The target is lipopolysaccharide heptosyltransferase II from Oceanospirillum. Its binding site centres on a loop rich in leucine, isoleucine and arginine, flanked by a short strand and a helix bearing tryptophans.

Target sequence: MNILLISDAHPEGLFNIQCLMQRLVQKYKECHICLMAPQAIHSLARRLEHLDELLVLPDMTMPLKYFWIAGRQLETWQFDQAIILTHNWKPALIPWMAGVSRRTGYLGRLRLITVNDARWLNRKNVPCETTQYVALADDHGEAVQEFSQPRLIADKTNAQALIKEHYLESERPVAVFCPGGAARQNQKWPASQWAQLAIELIDQGWTIRLIAPQADRAFCEQICASLDREQQMEIANLAGRLAWEDMVDLIASGRVTVTLNNIFASIVQALRQPLVVLSGANEFQPADKDTSEQRSVSSNRSCQPCDQAECQRIRNRTITVPCMEELSVDRVRSSILSMVPVQEVD

The starting design is an 88-residue minibinder: MTRILSGIEFNPDGSVDANIEVYNPEDDDEVEEIIDYIKRDLVESMAFFFLSPDSDGILIPLRIRVFKQKRGEPPEFIREYNFELFVN

Folding the sequences together gives this model.
Amino acid sequence: MNILLISDAHPEGLFNIQCLMQRLVQKYKECHICLMAPQAIHSLARRLEHLDELLVLPDMTMPLKYFWIAGRQLETWQFDQAIILTHNWKPALIPWMAGVSRRTGYLGRLRLITVNDARWLNRKNVPCETTQYVALADDHGEAVQEFSQPRLIADKTNAQALIKEHYLESERPVAVFCPGGAARQNQKWPASQWAQLAIELIDQGWTIRLIAPQADRAFCEQICASLDREQQMEIANLAGRLAWEDMVDLIASGRVTVTLNNIFASIVQALRQPLVVLSGANEFQPADKDTSEQRSVSSNRSCQPCDQAECQRIRNRTITVPCMEELSVDRVRSSILSMVPVQEVD
Amino acid sequence: MTRILSGIEFNPDGSVDANIEVYNPEDDDEVEEIIDYIKRDLVESMAFFFLSPDSDGILIPLRIRVFKQKRGEPPEFIREYNFELFVN
């Protein structure tokens, strides 16, 4: 089977796509999967398990001829099926012009000519987006009740090159901190508590790597500035210095990763790496019930999980929320050390 | 969740055949909603992709066959609808 997936998803949507890829590989004995997606998400997409080829989806503002040309160039690829994960009519032109005989997707405006294997989406009956994606692998569009957690595959060779490039060589066990990436500012753990956790782990023989997007570089600098000169030798601020694929590879090279409940938690889960999630408003969902290496730590306030976009208790406050402020360093450190007793072996 | 369109065929004589598969073909409101969508979207799509602004329009015979979706079995034919669509 030679399958074309077409998506305009945000980065979080790649995990839904990966679940679909797993279903396709289970369904077909030999399956070659090509993903056409916006350039902006290619860095993270390169780490999806079961991805064979990655292509650029034209921007929706481009003239129609670009979609026609893209389809014509794909004609020689001889796809058996295209699965159009977008609802816009323009992306569906590509597999139609490529001569793909089976073109699967949900119904949408102007799609009956371009999508010939159309499905009706009843969002009331199927509210879960992952289930909606995975159902497109089924010949009859039946919702799957169970599906495996998404998988990312790190590049160990790239991780070694990044360690050399950023002078990260160490004989100490590595704790990765992902303190950024919060969709909401009220989900952050205070910089002073990140710093204190780093100090305590460094004193116990660890080295720390801060991994975060560019937007969080100043926050990570604030964390580092709280450490003394000798402690600063054992912490590296990589915030804003890494592409997404590089973040994945370095996270995978660490002994344990401490994250907020966001995309970084999803990345660590998809890598099957040791994970401590700092949980505030939203409950953390473990990948598999039988894994002992993924833990959620919370302050256990009676309002948790509130699942609110904004905390009702901080309407006049500017920075942090009680559920995150009250999450003690001791609870987080104890959770880390109970999972990874580094020095206990020797 | 249903596979609404299990096949659409554009015949050489200019007619269109569409098969729909539903779990509850007795749900007249759901079936009618699906049929109304197919008729509307087919008219819009044909006009948008194939007709010039100068065209007098065309009549498209449309046959819609309704099947009951069965798990692990071939779909059961229930009924057929025939329409004539004016596309301009």

All structures and binding outcomes here come from computed models of the complex, not from measurements. Each candidate carries one edit to the binder and is compared with the reference, the best design so far. Target residues are marked as such; all others belong to the binder.

Problem. If T2→W were the only difference from the reference, would predicted binding remain the same?

Solution. Yes, it would stay about the same in the model. T2, in the opening loop, only grazes target R119, W120 and H140. The larger tryptophan also makes only glancing contacts, and M1 loses its packing on target E142. The starting design remains the reference.

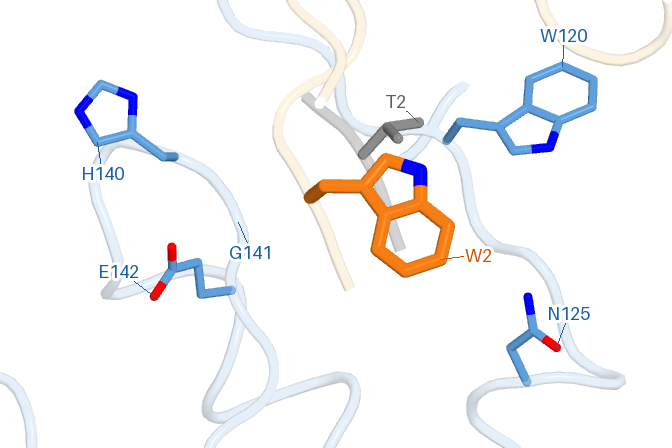
T2→W near target W120, H140 and E142, with the old side chain gray, the new one orange and target residues blue. Dashes in these pictures mark polar contacts in a single prediction; the text counts only contacts that most of the models share.

Problem. Relative to the reference, would D41→P be expected to raise or lower binding?

Solution. Lower it, most likely. D41, in the first helix, hydrogen-bonds to the backbone of target L110, R111 and L112. The candidate cannot be placed reliably, but proline cannot reproduce those bonds and tends to disrupt helices, so either effect could be responsible. D41 stays.

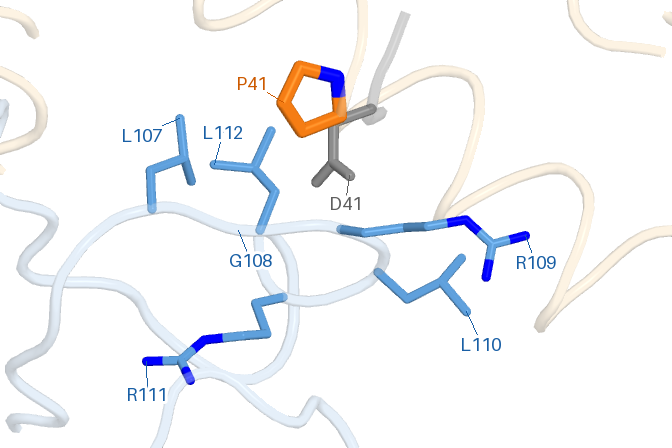
D41→P beside the target loop from L107 to L112.

Problem. Is F49→V likely to make the binder stickier toward the target?

Solution. No, it is predicted to be less sticky. F49, further along the same helix, rests against target W89 and L93. With valine, the binding arrangement is uncertain. Its short side chain probably cannot cover this hydrophobic patch, and F49 is retained.

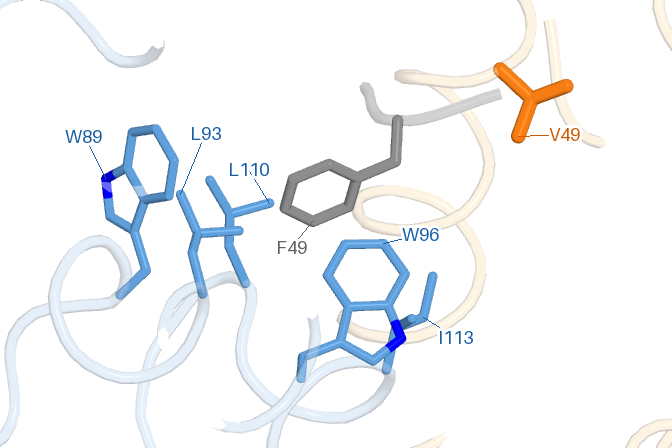
F49→V laid onto the reference's pose, near target W89, L93 and W96.

Problem. If I4→L were the only difference, would predicted binding remain the same?

Solution. Yes, roughly, so the reference stands. I4, in the first strand, lies against target L107, R119 and W120. Leucine merely brushes target W120, and M1 loses contact with target E142. These losses have no evident cost in the prediction.

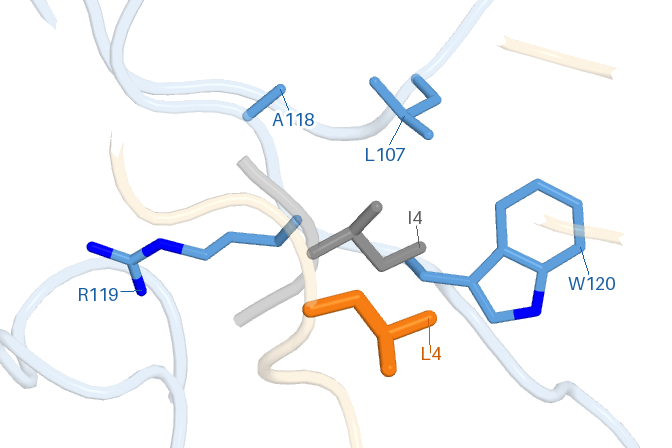
I4→L near target L107, A118, R119 and W120.

Problem. Would R71→K be expected to raise or lower binding?

Solution. Neither; predicted binding is essentially unchanged. The loop residue R71 forms a salt bridge with target E142, whereas lysine finds no lasting partner. M1 also leaves that target residue. The bridge appears dispensable, though the edit is not adopted.

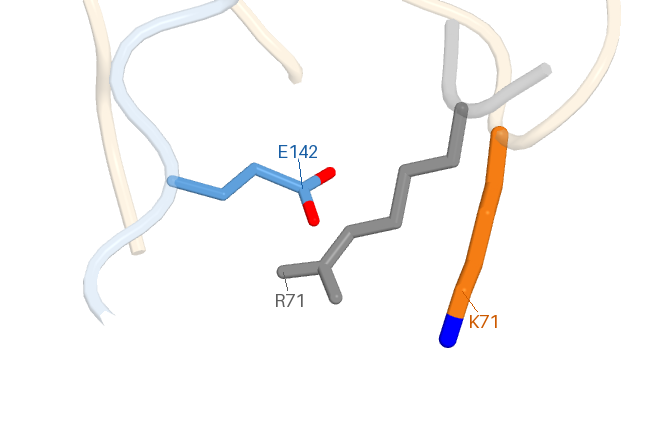
R71→K beside target E142.

Problem. Is S45→K likely to make the binder stickier?

Solution. No, it is predicted to be far less sticky. S45, in the first helix, sits against target I113, and the lysine candidate has no dependable placement. A long, charged side chain plausibly fits poorly where a small one meets a hydrophobic surface. Serine stays.

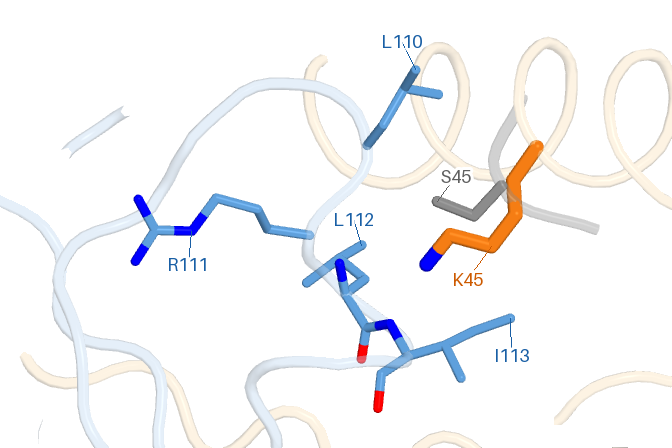
S45→K beside target L110, R111, L112 and I113.

Problem. If I64→V were the only difference, would predicted binding remain the same?

Solution. Yes, it is expected to remain about the same. Position 64 is in the third strand, where neither side chain keeps contact with the target. Removing a methyl group there seems immaterial, and the reference is unchanged.

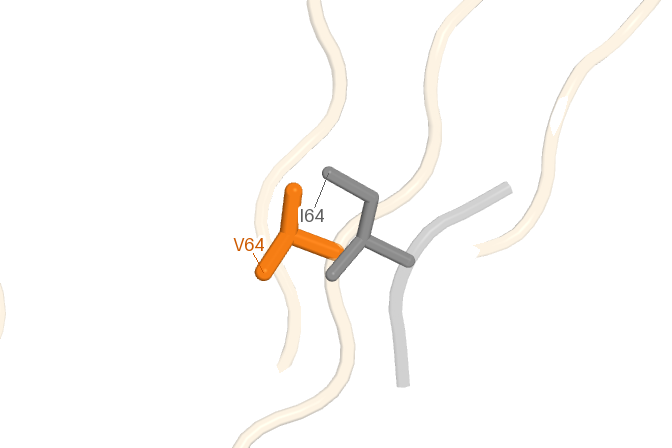
I64→V, with no target residue close enough to draw.

Problem. Relative to the reference, would F49→Q be expected to raise or lower binding?

Solution. Lower it, according to the prediction, so the edit is dropped. The ring that meets target W89 and L93 is gone, and the model settles on no clear arrangement. Glutamine reaches further than valine, but its polar amide is presumably a poor match for this oily patch.

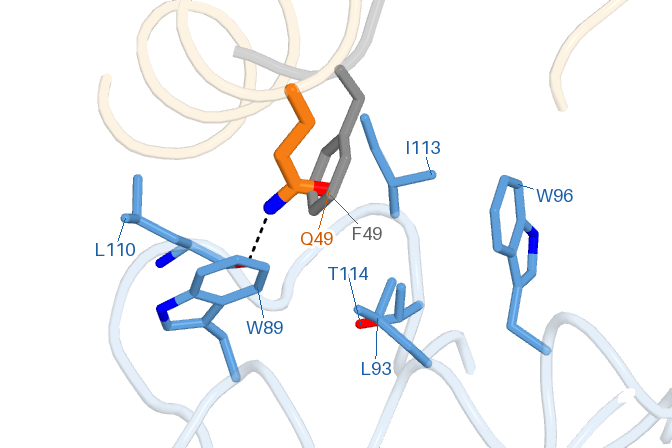
F49→Q near target W89, L93, W96 and I113.

Problem. Is R71→E likely to make the binder stickier?

Solution. No, predicted stickiness hardly changes, and R71 stays. The salt bridge to target E142 gives way to neighbouring negative charges, and M1 again loses its contact there. Tolerance of both lysine and glutamate suggests that this pairing contributes little, perhaps because water screens it.

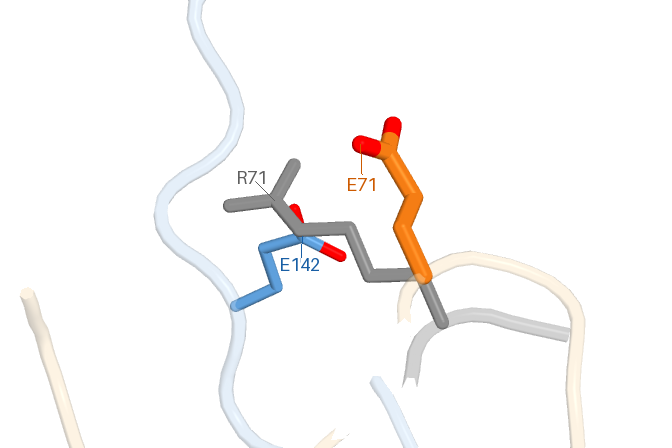
R71→E beside target E142.

Problem. If I4→F were the only difference, would predicted binding remain the same?

Solution. No, it is predicted to increase. Phenylalanine keeps the contacts with target L107, R119 and W120 and also reaches target A118. Elsewhere, E33 gains a salt bridge with target R123, while D41 and S45 meet target L110. The ring may help by shifting how the helix sits. This candidate becomes the reference.

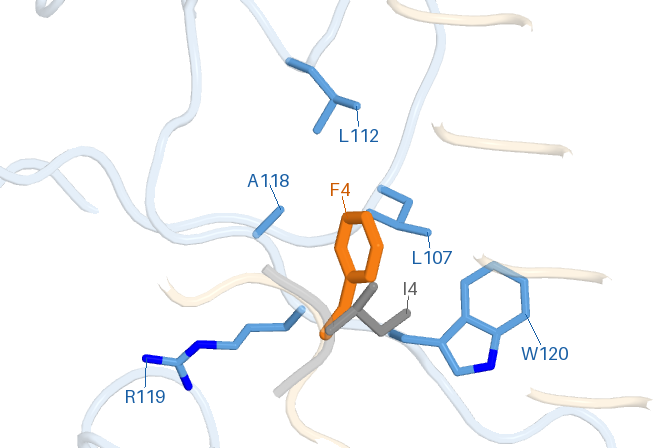
I4→F among target L107, L112, A118, R119 and W120.

Problem. Would L5→E be expected to raise or lower binding?

Solution. Raise it, most likely. L5, in the first strand, lies against target A118, while glutamate only skims target D117 and A118. F4 also loses its packing on target R119 and W120, as does Y37 on target L112. The contacts do not explain the predicted gain. The new reference carries I4→F/L5→E.

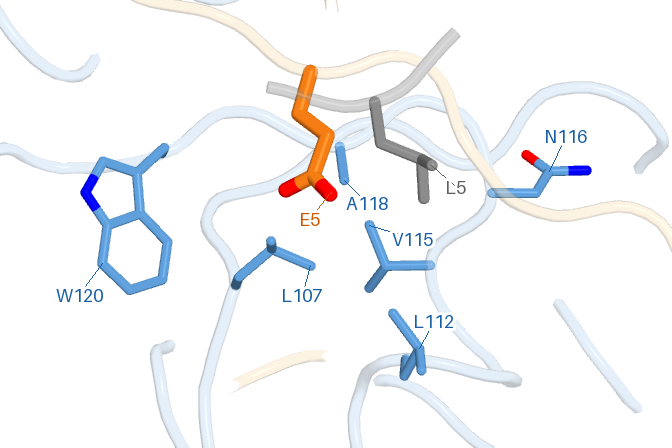
L5→E near target V115, N116 and A118.

Problem. Is F49→Y likely to make the binder stickier?

Solution. No, it is predicted to be much less sticky. F49 now touches target W89, L93 and W96. Tyrosine loses the first of these and hydrogen-bonds to the backbone of target L110. Meanwhile F4 regains target R119, and M1 leaves target P127. Accommodating a hydroxyl may cost more than the new bond repays. Taken with valine and glutamine, this suggests a need for a large, wholly nonpolar side chain. F49 stays.

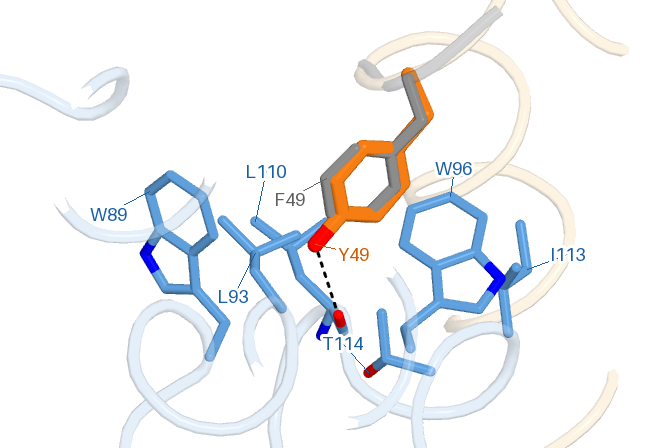
F49→Y near target W89, L93, W96 and L110.

Problem. If M46→L were the only difference, would predicted binding remain the same?

Solution. No, the model has it increasing. M46, in the first helix, scarcely reaches target I113, but leucine packs against it, and so now does I8. New hydrogen bonds join M1 to the backbone of target G141 and S6 to that of target L112, although M1 loses target P127 and F49 loses target W96. Branched, less flexible leucine probably fits the hydrophobic loop more snugly. The reference becomes I4→F/L5→E/M46→L.

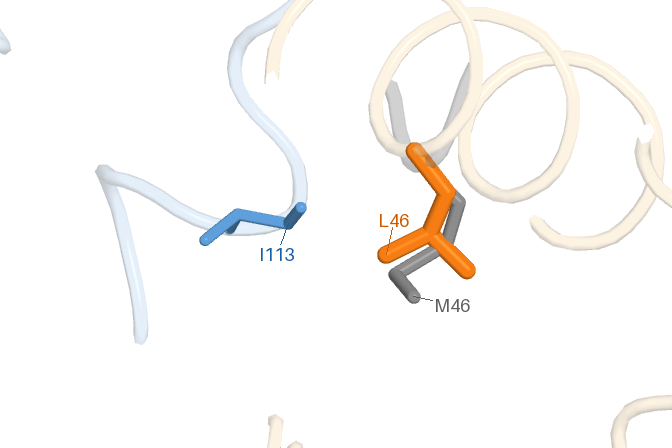
M46→L beside target I113.

Problem. Relative to the reference, would F50→H be expected to raise or lower binding?

Solution. Lower it, by the model's estimate. F50, in the first helix, contacts target W96 and I113, and the smaller, more polar histidine holds neither. The recently gained hydrogen bonds of M1 and S6 also vanish. New salt bridges from D29 to target K124 and from E33 to target R123 apparently do not compensate. F50 is kept.

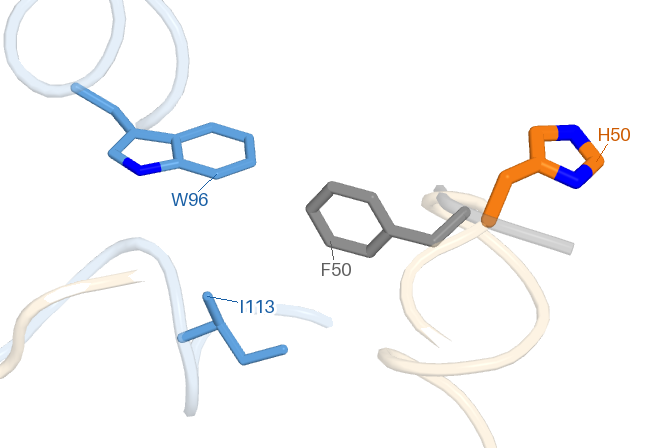
F50→H near target W96 and I113.

Problem. Is Y37→F likely to make the binder stickier?

Solution. No, it is expected to be about as sticky as before. At this helix position, either ring lies against target L107, G108 and W120. Removing the hydroxyl ends a hydrogen bond to the backbone of target G108, and D41 loses its bond to target R111 while gaining contact with target R109. The ring seems to matter more than its hydroxyl. The reference keeps Y37.

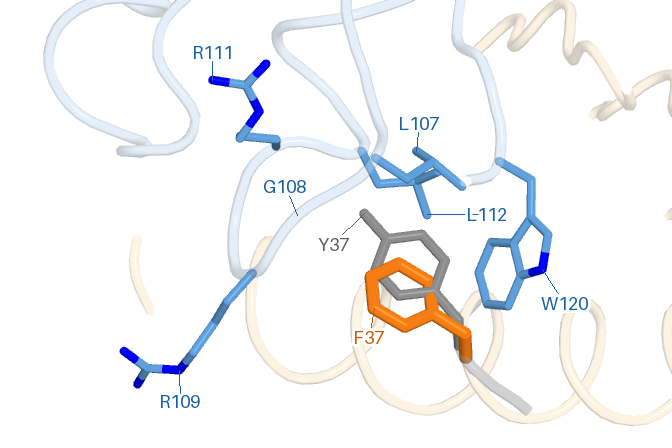
Y37→F near target L107, G108 and W120.

Problem. If F4→I were the only difference, would predicted binding remain the same?

Solution. No, it is computed to increase, and the edit is adopted. F4 touches target L107, L112 and A118, whereas isoleucine touches target L107 and W120. Both form a backbone hydrogen bond with target A118. Y37 regains target L112 as I8 and I20 lose it, and R3 leaves target D139. Phenylalanine was favored here before L5→E/M46→L, so the preference seems to depend on the surrounding sequence, though neither edit can be singled out as the cause.

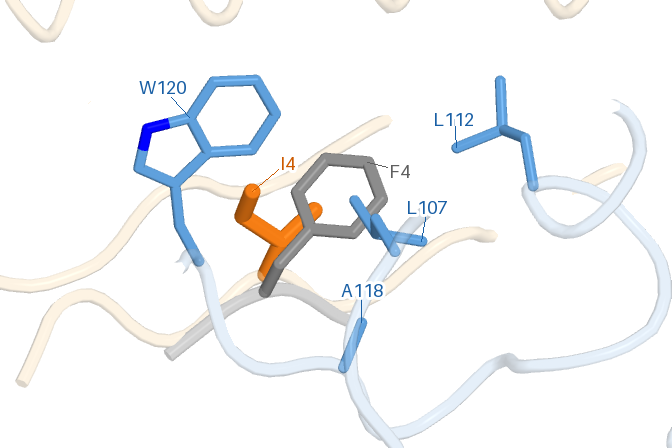
F4→I among target L107, L112, A118 and W120.

This last candidate is the best overall. It differs from the start only by L5→E/M46→L, yet is predicted to bind far better, with a confidently modelled interface.

Final sequence: MTRIESGIEFNPDGSVDANIEVYNPEDDDEVEEIIDYIKRDLVESLAFFFLSPDSDGILIPLRIRVFKQKRGEPPEFIREYNFELFVN

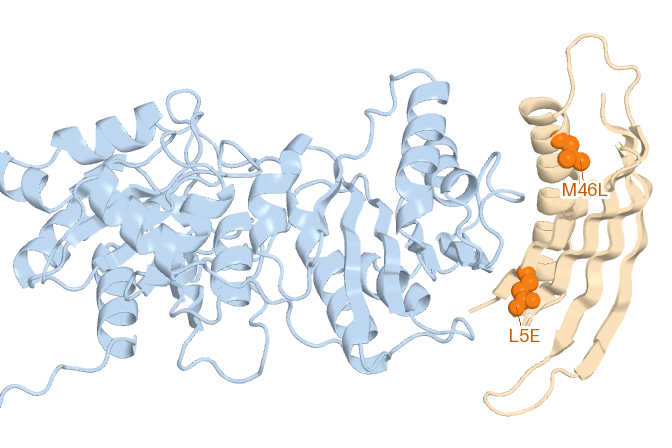
The final complex, with the target pale blue, the binder pale orange and the side chains from L5→E/M46→L as orange spheres.

The predictions favor a helix laid along the target loop from L107 to I113. It presents an aromatic ring at 37, aspartate at 41 to bond with the loop's backbone, a small residue at 45 and leucine at 46 against target I113. Phenylalanines at 49 and 50 cover the hydrophobic patch of target W89, L93 and W96. Alongside, the first strand makes backbone hydrogen bonds with target N116 and A118. There the models favor a hydrophobic residue at 4, isoleucine in the final setting, and glutamate at 5 for reasons that remain unclear.

The edits tried at 2, 64 and 71 make little predicted difference. What the predictions disfavor is proline at 41, a long charged side chain at 45, histidine at 50, and a smaller or more polar residue at 49, even one as similar as tyrosine.